The target is the N-acetyltransferase GCN5 from Paenibacillaceae.

Target sequence: MSRYRFYPMTKDRALQISKWQYEYPYSMYNMDSSEDSILELMNGEYYYALDEHDDLIGFICVGESARVLGGYTAGIYTDLRKLDMGLGLKPDLAGNGRGQEFLSQVLSFLNNQFSGREYQLVVAAFNERAIKVYERIGFVKETHFMSKYEEKELEFISMSYIKKNE

Starting antibody Fv, with heavy (HC) and light (LC) chains each numbered sequentially: VH: QVQLQESGPELVKPGASVKISCKASGYTFTNYEMSWVKQSNGKSLEWIGIIVSRYEYTNYNQKFKGKATLTVDQASSTAYMQLNSLTSEDSAVYYCVRLNVVENMRLYWGQGTTLTVSS VL: DIVLTQSPSSIYASLGERVTLTCKASQDHSYIINWFQQKPGKSPKTLIYRTDKLADGVPSRFSGGGSGQDYSLTISSLEFEDIGIYYCLQTVSLPFTFGGGTRLEIK

Predicted starting complex, target first:
């Protein structure tokens, strides 16, 4: 059982993450090392993740940083019991079967940190790889909507993690 | 420390407009949403609407659509509410209220702005 | 709109008494309820958020709870500085709505 550890973002870790380069078509998620990108990562809503060897493997965000403008117009943020979340896995680990394990441990961390809330994320519709990982863990597709990303409209899907009620 | 500083009291005539400001400090302005609340003398509090500081997206209580317009200036960390076509029923204390979607909607209140509409 | 009905509208109690204020929602739901106190001429002060969480700097004699349609704020031992008006607020269903308030006075 791999044990990942999550910590509030630091400037050093933000600098490392801001330099990550994803392969096409996922390069839309690339950051630059600009002051604005570092300020975003340092805004208080981001956490970095280490594996059991203290290697940086990913990050998560919660709250406003995990939301997108198109989600507001689509009405997906009206249920304030849901915690909005986002995550990213280090590029050389992405696509190598590590996504499900990472997401599982992210959910465990969020459950501990935020008292087991319902969760919501948004994902680009083209990212079938991530959508499959989310579905295997138990996220369900809900709302399909358009939102701007880097000056062009992209299609997004909202997904929610919902326990069955008995 | 979180601080919300509203503009001072306003005395205005019926039919005029007024713009109330709320200067925020002590937190990352674009990580939070700002609500506005009306408190009338001897009456319950009413939620007017909310503005998402990051995207400037607004959601209004239907009762206040057309009456209130919410804006922000991210550079100065300041939220604004404009009230139009003022009547004596608009005389009230108006609060800006910061909302934290991650901290389970814990509220932080401004000091209030008293608006008096009289002829 | 969700109506929050606070009762009683006024409470007259002695120092040291246990006081319970109620807030009833018009529809059964899993609400997030905030409680705040307001003194004359002052801005509101948050006491309880997320129904049962004590805000920073608020004395431990305050507690909140409830579910469904029925929510409460309890002061375990009333103190003089607790005089004021207490409001509940729901933040789950738009528009957000407030209770009408309960005035707390000391005998």
């Amino acid at each position: 059982m791999s044990r990942y550890r999550f910590y509030p973002m630091t400037k050093d870790r933000a600098l490392q993450i801001s330099k990550w380069q994803y392969e096409y078509p996922y390069s839309m998620y690339n950051m630059d090392s600009s002051e604005d990108s570092i300020l975003e990562l340092m805004n208080g809503e981001y956490y970095y993740a280490l594996d059991e060897h203290d290697d940086l493997i990913g990050f998560i965000c919660v709250g406003e940083s995990a939301r997108v403008l198109g989600g507001y117009t689509a009405g997906i943020y009206t249920d304030l019991r849901k915690l909005d979340m986002g995550l990213g896995l280090k590029p050389d680990l992405a696509g190598n079967g590590r996504g499900q394990e990472f997401l599982s441990q992210v959910l465990s961390f969020l459950n501990n940190q935020f008292s087991g809330r319902e969760y919501q994320l948004v994902v680009a519709a083209f990212n079938e790889r991530a959508i499959k990982v989310y579905e295997r863990i138990g996220f369900v597709k809900e709302t399909h909507f358009m939102s701007k990303y880097e000056e062009k409209e992209l299609e997004f899907i909202s997904m929610s993690y919902i326990k069955k009620n008995e | 420390q979180v601080q919300l500083q509203e503009s001072g009291p306003e005395l205005v005539k019926p039919g005029a407009s007024v713009k109330i400001s709320c200067k925020a400090s002590g937190y990352t302005f674009t990580n939070y949403e700002m609500s506005w609340v009306k408190q009338s003398n001897g009456k319950s509090l009413e939620w007017i609407g909310i503005i998402v500081s990051r995207y400037e997206y607004t959601n209004y209580n239907q009762k206040f659509k057309g009456k209130a317009t919410l804006t922000v200036d991210q550079a100065s960390s300041t939220a604004y509410m404009q009230l139009n076509s003022l009547t004596s029923e608009d005389s009230a204390v108006y609060y800006c209220v910061r909302l934290n979607v991650v901290e389970n909607m814990r509220l932080y209140w401004g000091q209030g702005t008293t608006l008096t509409v009289s002829s | 709109d969700i109506v929050l009905t606070q009762s009683p509208s006024s409470i007259y109690a002695s120092l040291g008494e246990r006081v319970t204020l109620t807030c009833k929602a018009s529809q059964d739901h899993s609400y997030i309820i905030n409680w705040f106190q307001q003194k004359p001429g002052k801005s509101p002060k948050t006491l309880i958020y997320r129904t049962d969480k004590l805000a920073d700097g608020v004395p431990s004699r305050f507690s909140g709870g409830g579910s469904g349609q029925d929510y409460s704020l309890t002061i375990s031992s009333l103190e003089f500085e607790d005089i004021g008006i207490y409001y509940c607020l729901q933040t789950v269903s738009l528009p957000f709505t407030f209770g009408g308030g309960t005035r707390l006075e000391i005998k």

All structures and outcomes here are computed predictions, and none comes from an experiment.

The first design puts leucine in place of HC Glu33, and the calculation favors it. The glutamate forms a salt bridge with target Arg67 and a hydrogen bond with target Tyr72, but it also presses against target Glu64, another acid. Leucine only grazes Glu64 and Tyr72, so relieving the repulsion probably outweighs losing the polar contacts. This becomes the running best.

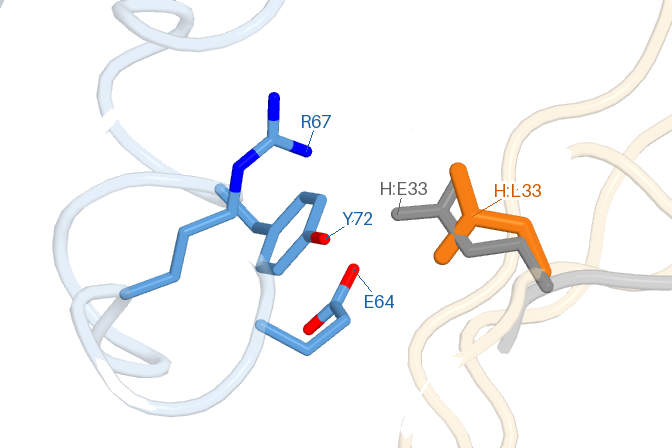
Leucine replacing HC Glu33 near target Glu64, Arg67 and Tyr72, with the old side chain gray, the new one orange and target residues blue. Throughout, dashed lines are the polar contacts of just the one model drawn; the description keeps to bonds found in a majority of the models.

With asparagine in place of LC Ser93, the predicted effect is negative. Neither residue holds a contact with the target, so there is no direct explanation. Elsewhere, HC Tyr57 loses target Leu69, and HC Val101 trades packing on target Gly63 and Arg67 for a backbone hydrogen bond to target Arg117.

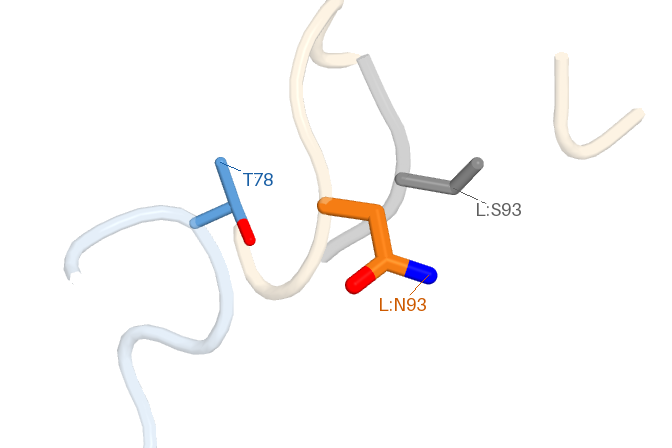
Asparagine replacing LC Ser93, shown with target Thr78.

The next design combines tyrosine in place of HC Leu33, phenylalanine in place of HC Met105, leucine in place of LC Ile32 and alanine in place of LC Thr91. It is disfavored. The tyrosine hydrogen-bonds to target Arg67 and Tyr72, while the phenylalanine and alanine stay beside target Leu80. However, LC Leu32 gives up isoleucine's packing on target Leu80 and Arg81, and HC Tyr57, Val101 and Val102 each lose some packing. These losses may outweigh the new bonds, though no single substitution can be blamed.

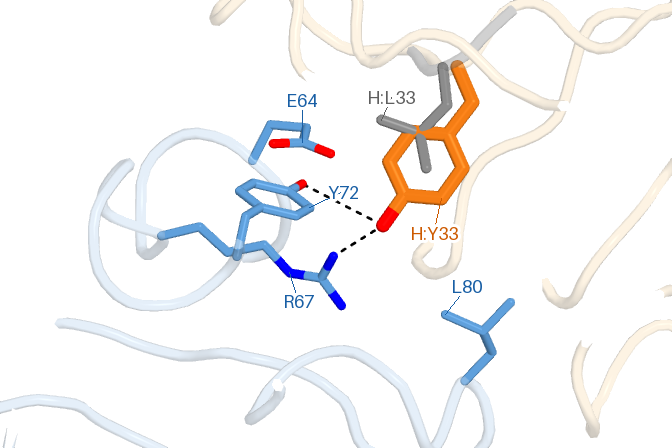
Tyrosine replacing HC Leu33, with target Glu64, Arg67, Tyr72 and Leu80.

Leucine in place of HC Asn104 is disfavored by the calculation. Asparagine hydrogen-bonds to target Arg117 and the backbone of target Leu80, whereas leucine can only rest against them. HC Tyr57 also loses its hydrogen bond to the target Tyr72 backbone. Perhaps this branched side chain fits too poorly to make up for the missing bonds.

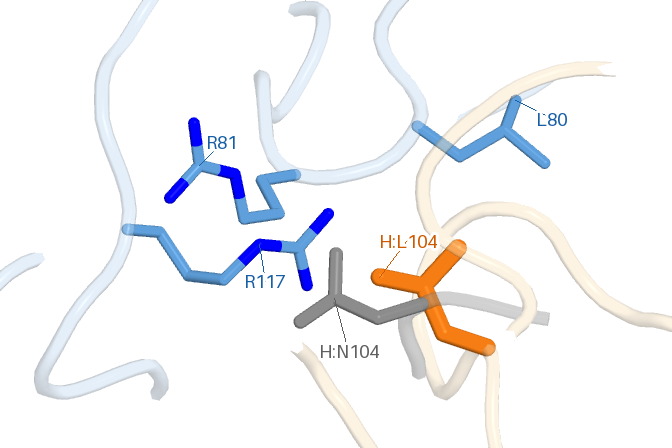
Leucine replacing HC Asn104 among target Leu80, Arg81 and Arg117.

Lysine in place of LC Phe96 has a strongly negative predicted effect. The phenylalanine makes only light contact with target Leu80, yet with lysine the antibody has no reliable placement. This position usually lies where the two antibody domains meet, so a charge here may disturb the support for the binding loops.

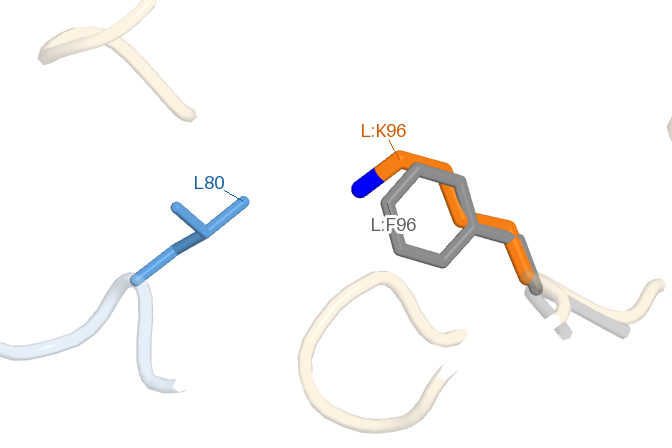
Lysine replacing LC Phe96 near target Leu80, with the variant laid onto the earlier design's pose.

Another design has histidine in place of HC Thr30, tryptophan in place of HC Asn104, tyrosine in place of LC Ser30 and arginine in place of LC Ile32. The calculation strongly disfavors it, and the antibody docks differently. The arginine leaves target Leu80 and Arg81 to form salt bridges with target Glu45 and Glu64, the tryptophan moves to target Asn43 and Glu64, and the histidine and tyrosine find no lasting partner. A positive charge and added bulk plausibly suit the original patch around target Arg81 poorly.

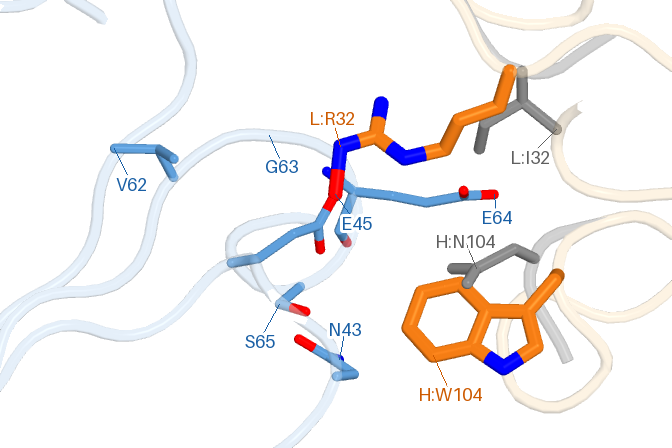
Arginine replacing LC Ile32 and tryptophan replacing HC Asn104 near target Asn43, Glu45 and Glu64, with the old binder laid onto the new pose.

For methionine in place of HC Asn104, the predicted effect is about neutral, and asparagine stays. Methionine drops the same hydrogen bonds as leucine did, so they are apparently not indispensable. Its flexible chain lies against target Arg81 as well as Leu80 and Arg117, which may compensate.

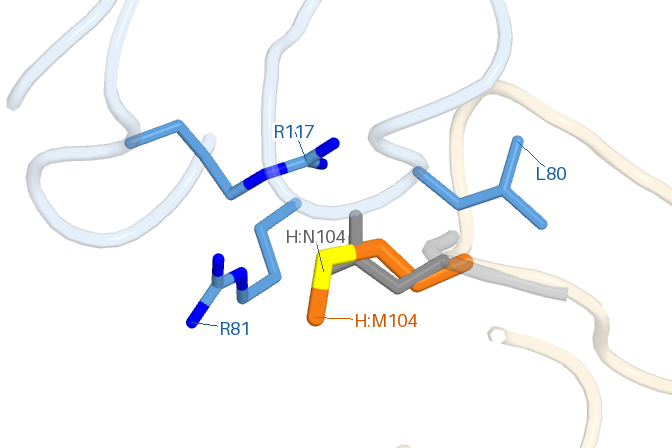
Methionine replacing HC Asn104 among target Leu80, Arg81 and Arg117.

Alanine in place of HC Arg54, together with tryptophan in place of HC Tyr57, is heavily disfavored. Alanine cannot reproduce arginine's salt bridge to target Glu40 or its hydrogen bond to target Ser65. The pose changes, and the tryptophan leaves target Leu69 and Tyr72 for a surface that includes Gly70, Met146 and Glu153. Either substitution could be what dislodges this loop, CDR-H2.

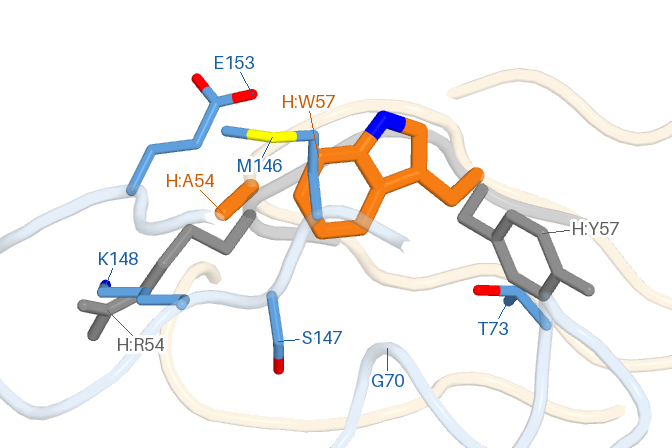
Tryptophan replacing HC Tyr57 and alanine replacing HC Arg54 near target Thr73, Met146 and Lys148, with the old binder laid onto the new pose.

Pairing isoleucine in place of HC Val101 with asparagine in place of LC Phe96 gives a large negative predicted effect. The isoleucine keeps target Arg67, exchanges target Gly63 for Glu64 and gains a backbone hydrogen bond to target Arg117. The asparagine loses touch with target Leu80. Given the lysine result, removing the LC ring is the likelier cause, though this design does not isolate it.

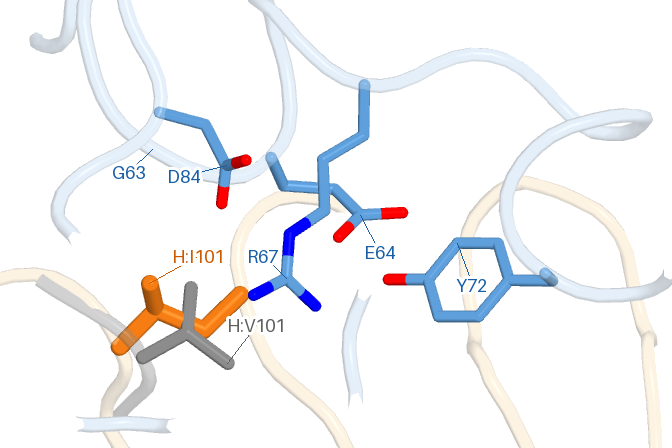
Isoleucine replacing HC Val101, with target Gly63, Glu64 and Arg67.

Next come four HC substitutions: glycine in place of Thr30, leucine in place of Arg54, methionine in place of Tyr57 and lysine in place of Glu103. The set is strongly disfavored. In an altered pose, the leucine sits on target Lys148, the methionine keeps only target Thr73, and the glycine and lysine have no stable contacts. Losing the salt bridge to target Glu40 and the ring against target Tyr72 probably both hurt.

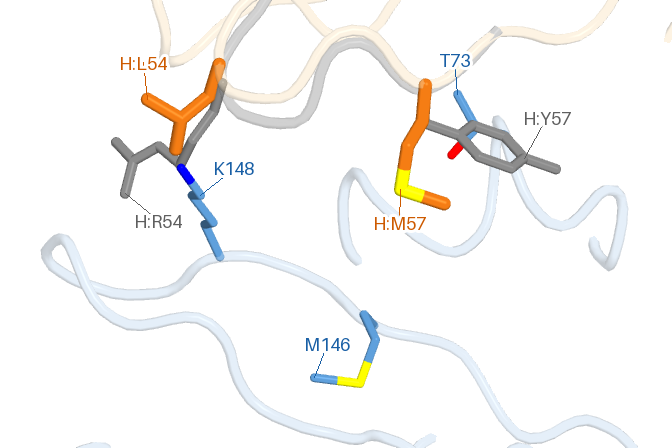
Leucine replacing HC Arg54 and methionine replacing HC Tyr57 near target Thr73, Met146 and Lys148, with the old binder laid onto the new pose.

With lysine in place of HC Leu33 and glutamine in place of HC Tyr57, the predicted effect is sharply negative. No trustworthy pose emerges, so there are no new contacts to read. Lysine could pair with target Glu64 but would also approach target Arg67, and glutamine lacks the broad ring that covers target Leu69, Tyr72 and Thr73.

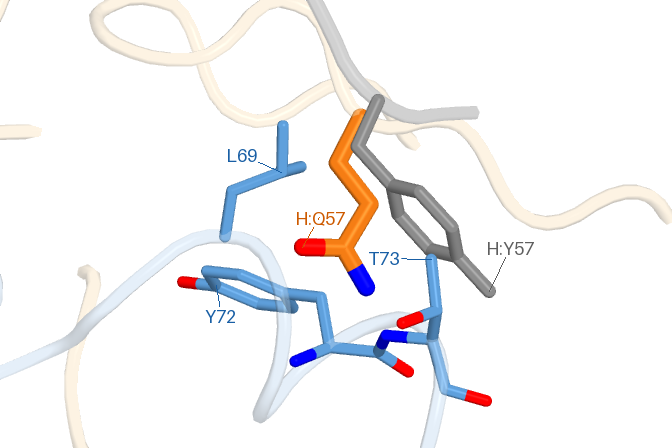
Glutamine replacing HC Tyr57 beside target Leu69, Tyr72 and Thr73, with the variant laid onto the earlier design's pose.

A further HC design has histidine in place of Asn31, valine in place of Tyr55, leucine in place of Tyr57 and alanine in place of Val101. It is strongly disfavored, and its pose is uncertain. In the running best, HC Asn31 hydrogen-bonds to the target Asn43 backbone, HC Val101 lies on target Gly63 and Arg67, and the tyrosines cover the target from Arg67 to Thr73, each with a backbone hydrogen bond. Smaller aliphatic residues probably cannot do the tyrosines' work, though all four substitutions could contribute.

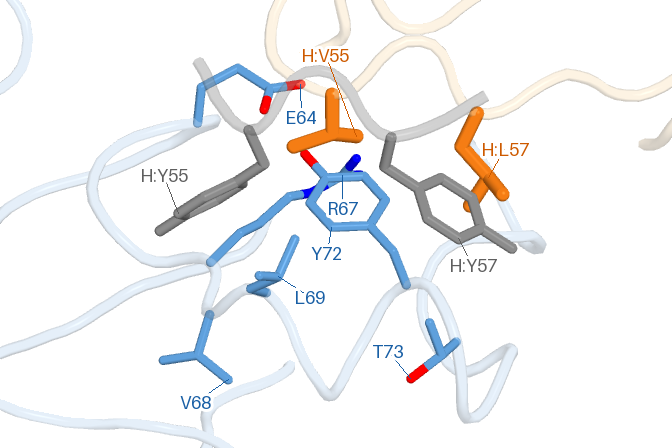
Valine replacing HC Tyr55 and leucine replacing HC Tyr57, with target Arg67, Val68, Leu69, Tyr72 and Thr73.

The calculation strongly disfavors isoleucine in place of HC Val52 combined with methionine in place of LC Leu94. Isoleucine meets target Tyr72 just as valine does, while the faint LC contact shifts from target Thr78 to Leu80. Such small differences do not explain the drop, though crowding is possible at either site.

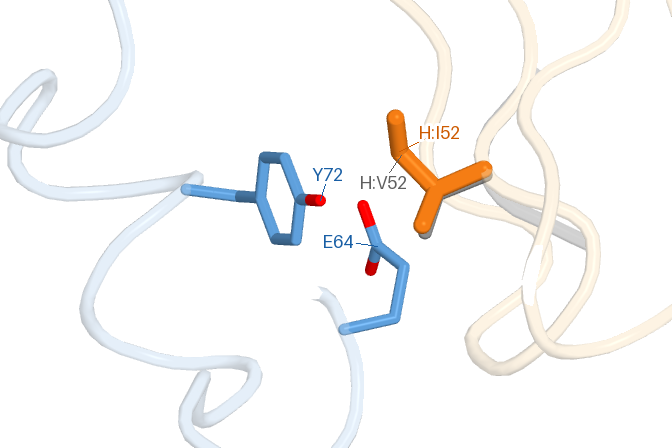
Isoleucine replacing HC Val52, with target Glu64 and Tyr72.

Alanine in place of HC Val52, combined with asparagine in place of LC Ser93, is favored. Alanine still reaches target Tyr72, the asparagine remains away from the target, and HC Val102 loses a backbone hydrogen bond to target Arg117. Since the asparagine was disfavored alone, alanine is the likely source of the gain, perhaps by giving Tyr72 more room. Both substitutions enter the running best.

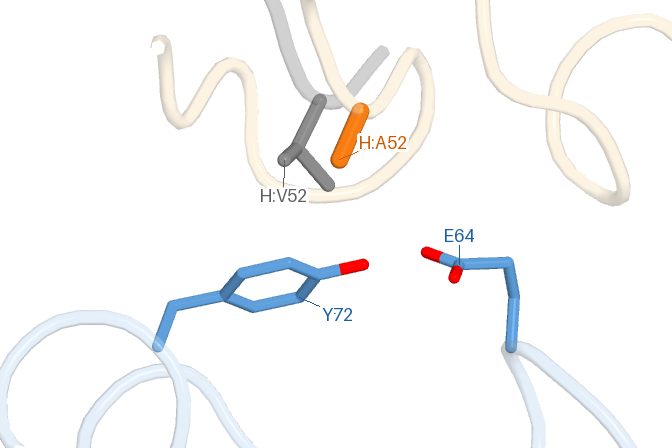
Alanine replacing HC Val52, with target Glu64 and Tyr72.

Methionine in place of HC Tyr57, on its own, has a large negative predicted effect. Tyrosine lies against target Tyr72 and Thr73, but methionine merely brushes Thr73 and the antibody shifts pose. This isolates the position and suggests that hydrophobicity alone is not enough there.

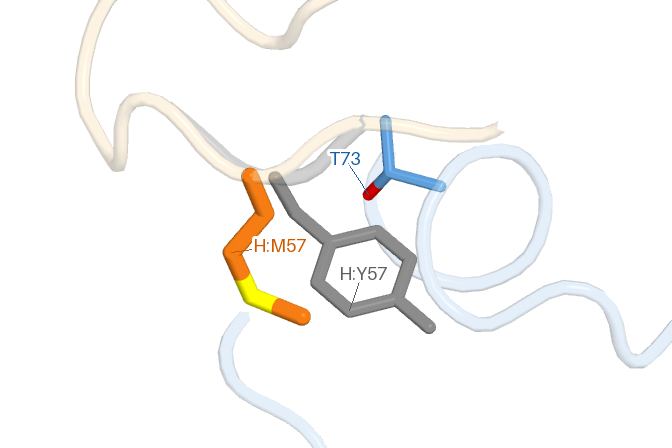
Methionine replacing HC Tyr57 near target Thr73, with the old binder laid onto the new pose.

A design with leucine in place of HC Met105, aspartate in place of both LC His29 and LC Ser30, and serine in place of LC Thr91 is favored by the calculation. The leucine preserves packing on target Leu80, and the serine stays at its edge. Where histidine and serine only skimmed target Arg81, LC Asp29 now forms a salt bridge and LC Asp30 a backbone hydrogen bond. Charge complementarity is a plausible reason for the gain, although the substitutions are not separated. All four are kept.

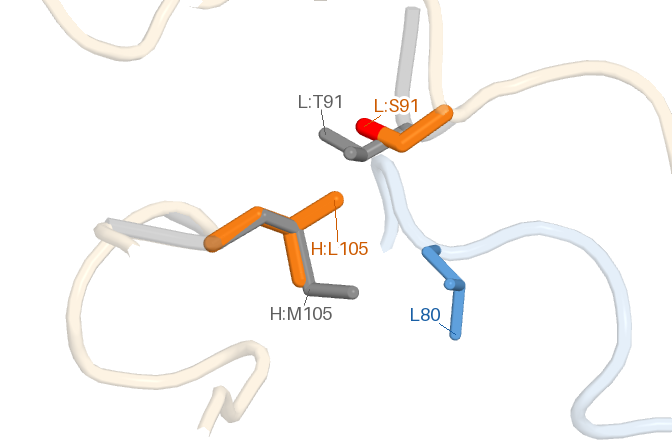
Leucine replacing HC Met105 and serine replacing LC Thr91 beside target Leu80.

That design is the overall best, carrying HC Leu33, Ala52 and Leu105 with LC Asp29, Asp30, Ser91 and Asn93. The calculation favors it by a wide margin over the start and models its interface with confidence.

Its sequence: VH: QVQLQESGPELVKPGASVKISCKASGYTFTNYLMSWVKQSNGKSLEWIGIIASRYEYTNYNQKFKGKATLTVDQASSTAYMQLNSLTSEDSAVYYCVRLNVVENLRLYWGQGTTLTVSS VL: DIVLTQSPSSIYASLGERVTLTCKASQDDDYIINWFQQKPGKSPKTLIYRTDKLADGVPSRFSGGGSGQDYSLTISSLEFEDIGIYYCLQSVNLPFTFGGGTRLEIK

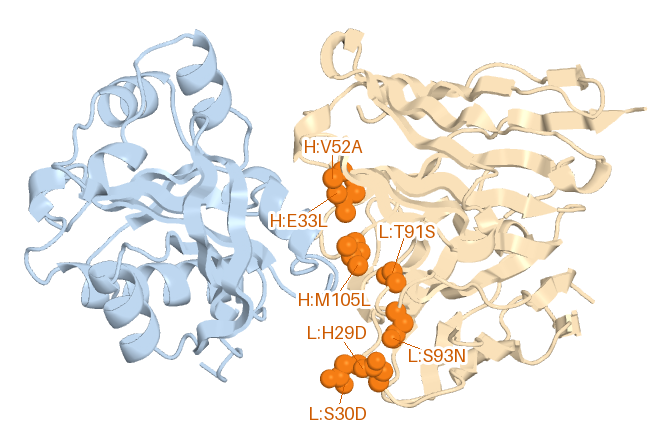
The final complex, with the target pale blue, the binder pale orange and side chains that differ from the start as orange spheres.

For this target, the predictions favor a CDR-H2 with tyrosines at HC 55 and 57 covering target Arg67 to Thr73, with the clearest evidence at 57. They also favor a small residue at HC 52 beside target Tyr72 and arginine at HC 54 facing target Glu40 and Glu45. HC 33 does better as leucine than as an acid next to target Glu64.

Across the rest of the modelled interface, HC Asn31 bonds to the target Asn43 backbone, and HC Val102 fits against target Val62, Leu83 and Phe114. Target Leu80 takes hydrophobic partners at HC 101, HC 105 and LC 96. Target Arg81 appears to suit acids at LC 29 and 30 with isoleucine at LC 32, and HC 104 accepts asparagine or methionine near target Arg117.

The predictions argue against replacing HC Tyr57, making LC 96 charged or polar, and putting leucine at HC 104. On weaker evidence from combined substitutions, they also discourage removing HC Arg54, enlarging HC 52 and placing a positive charge near target Arg81.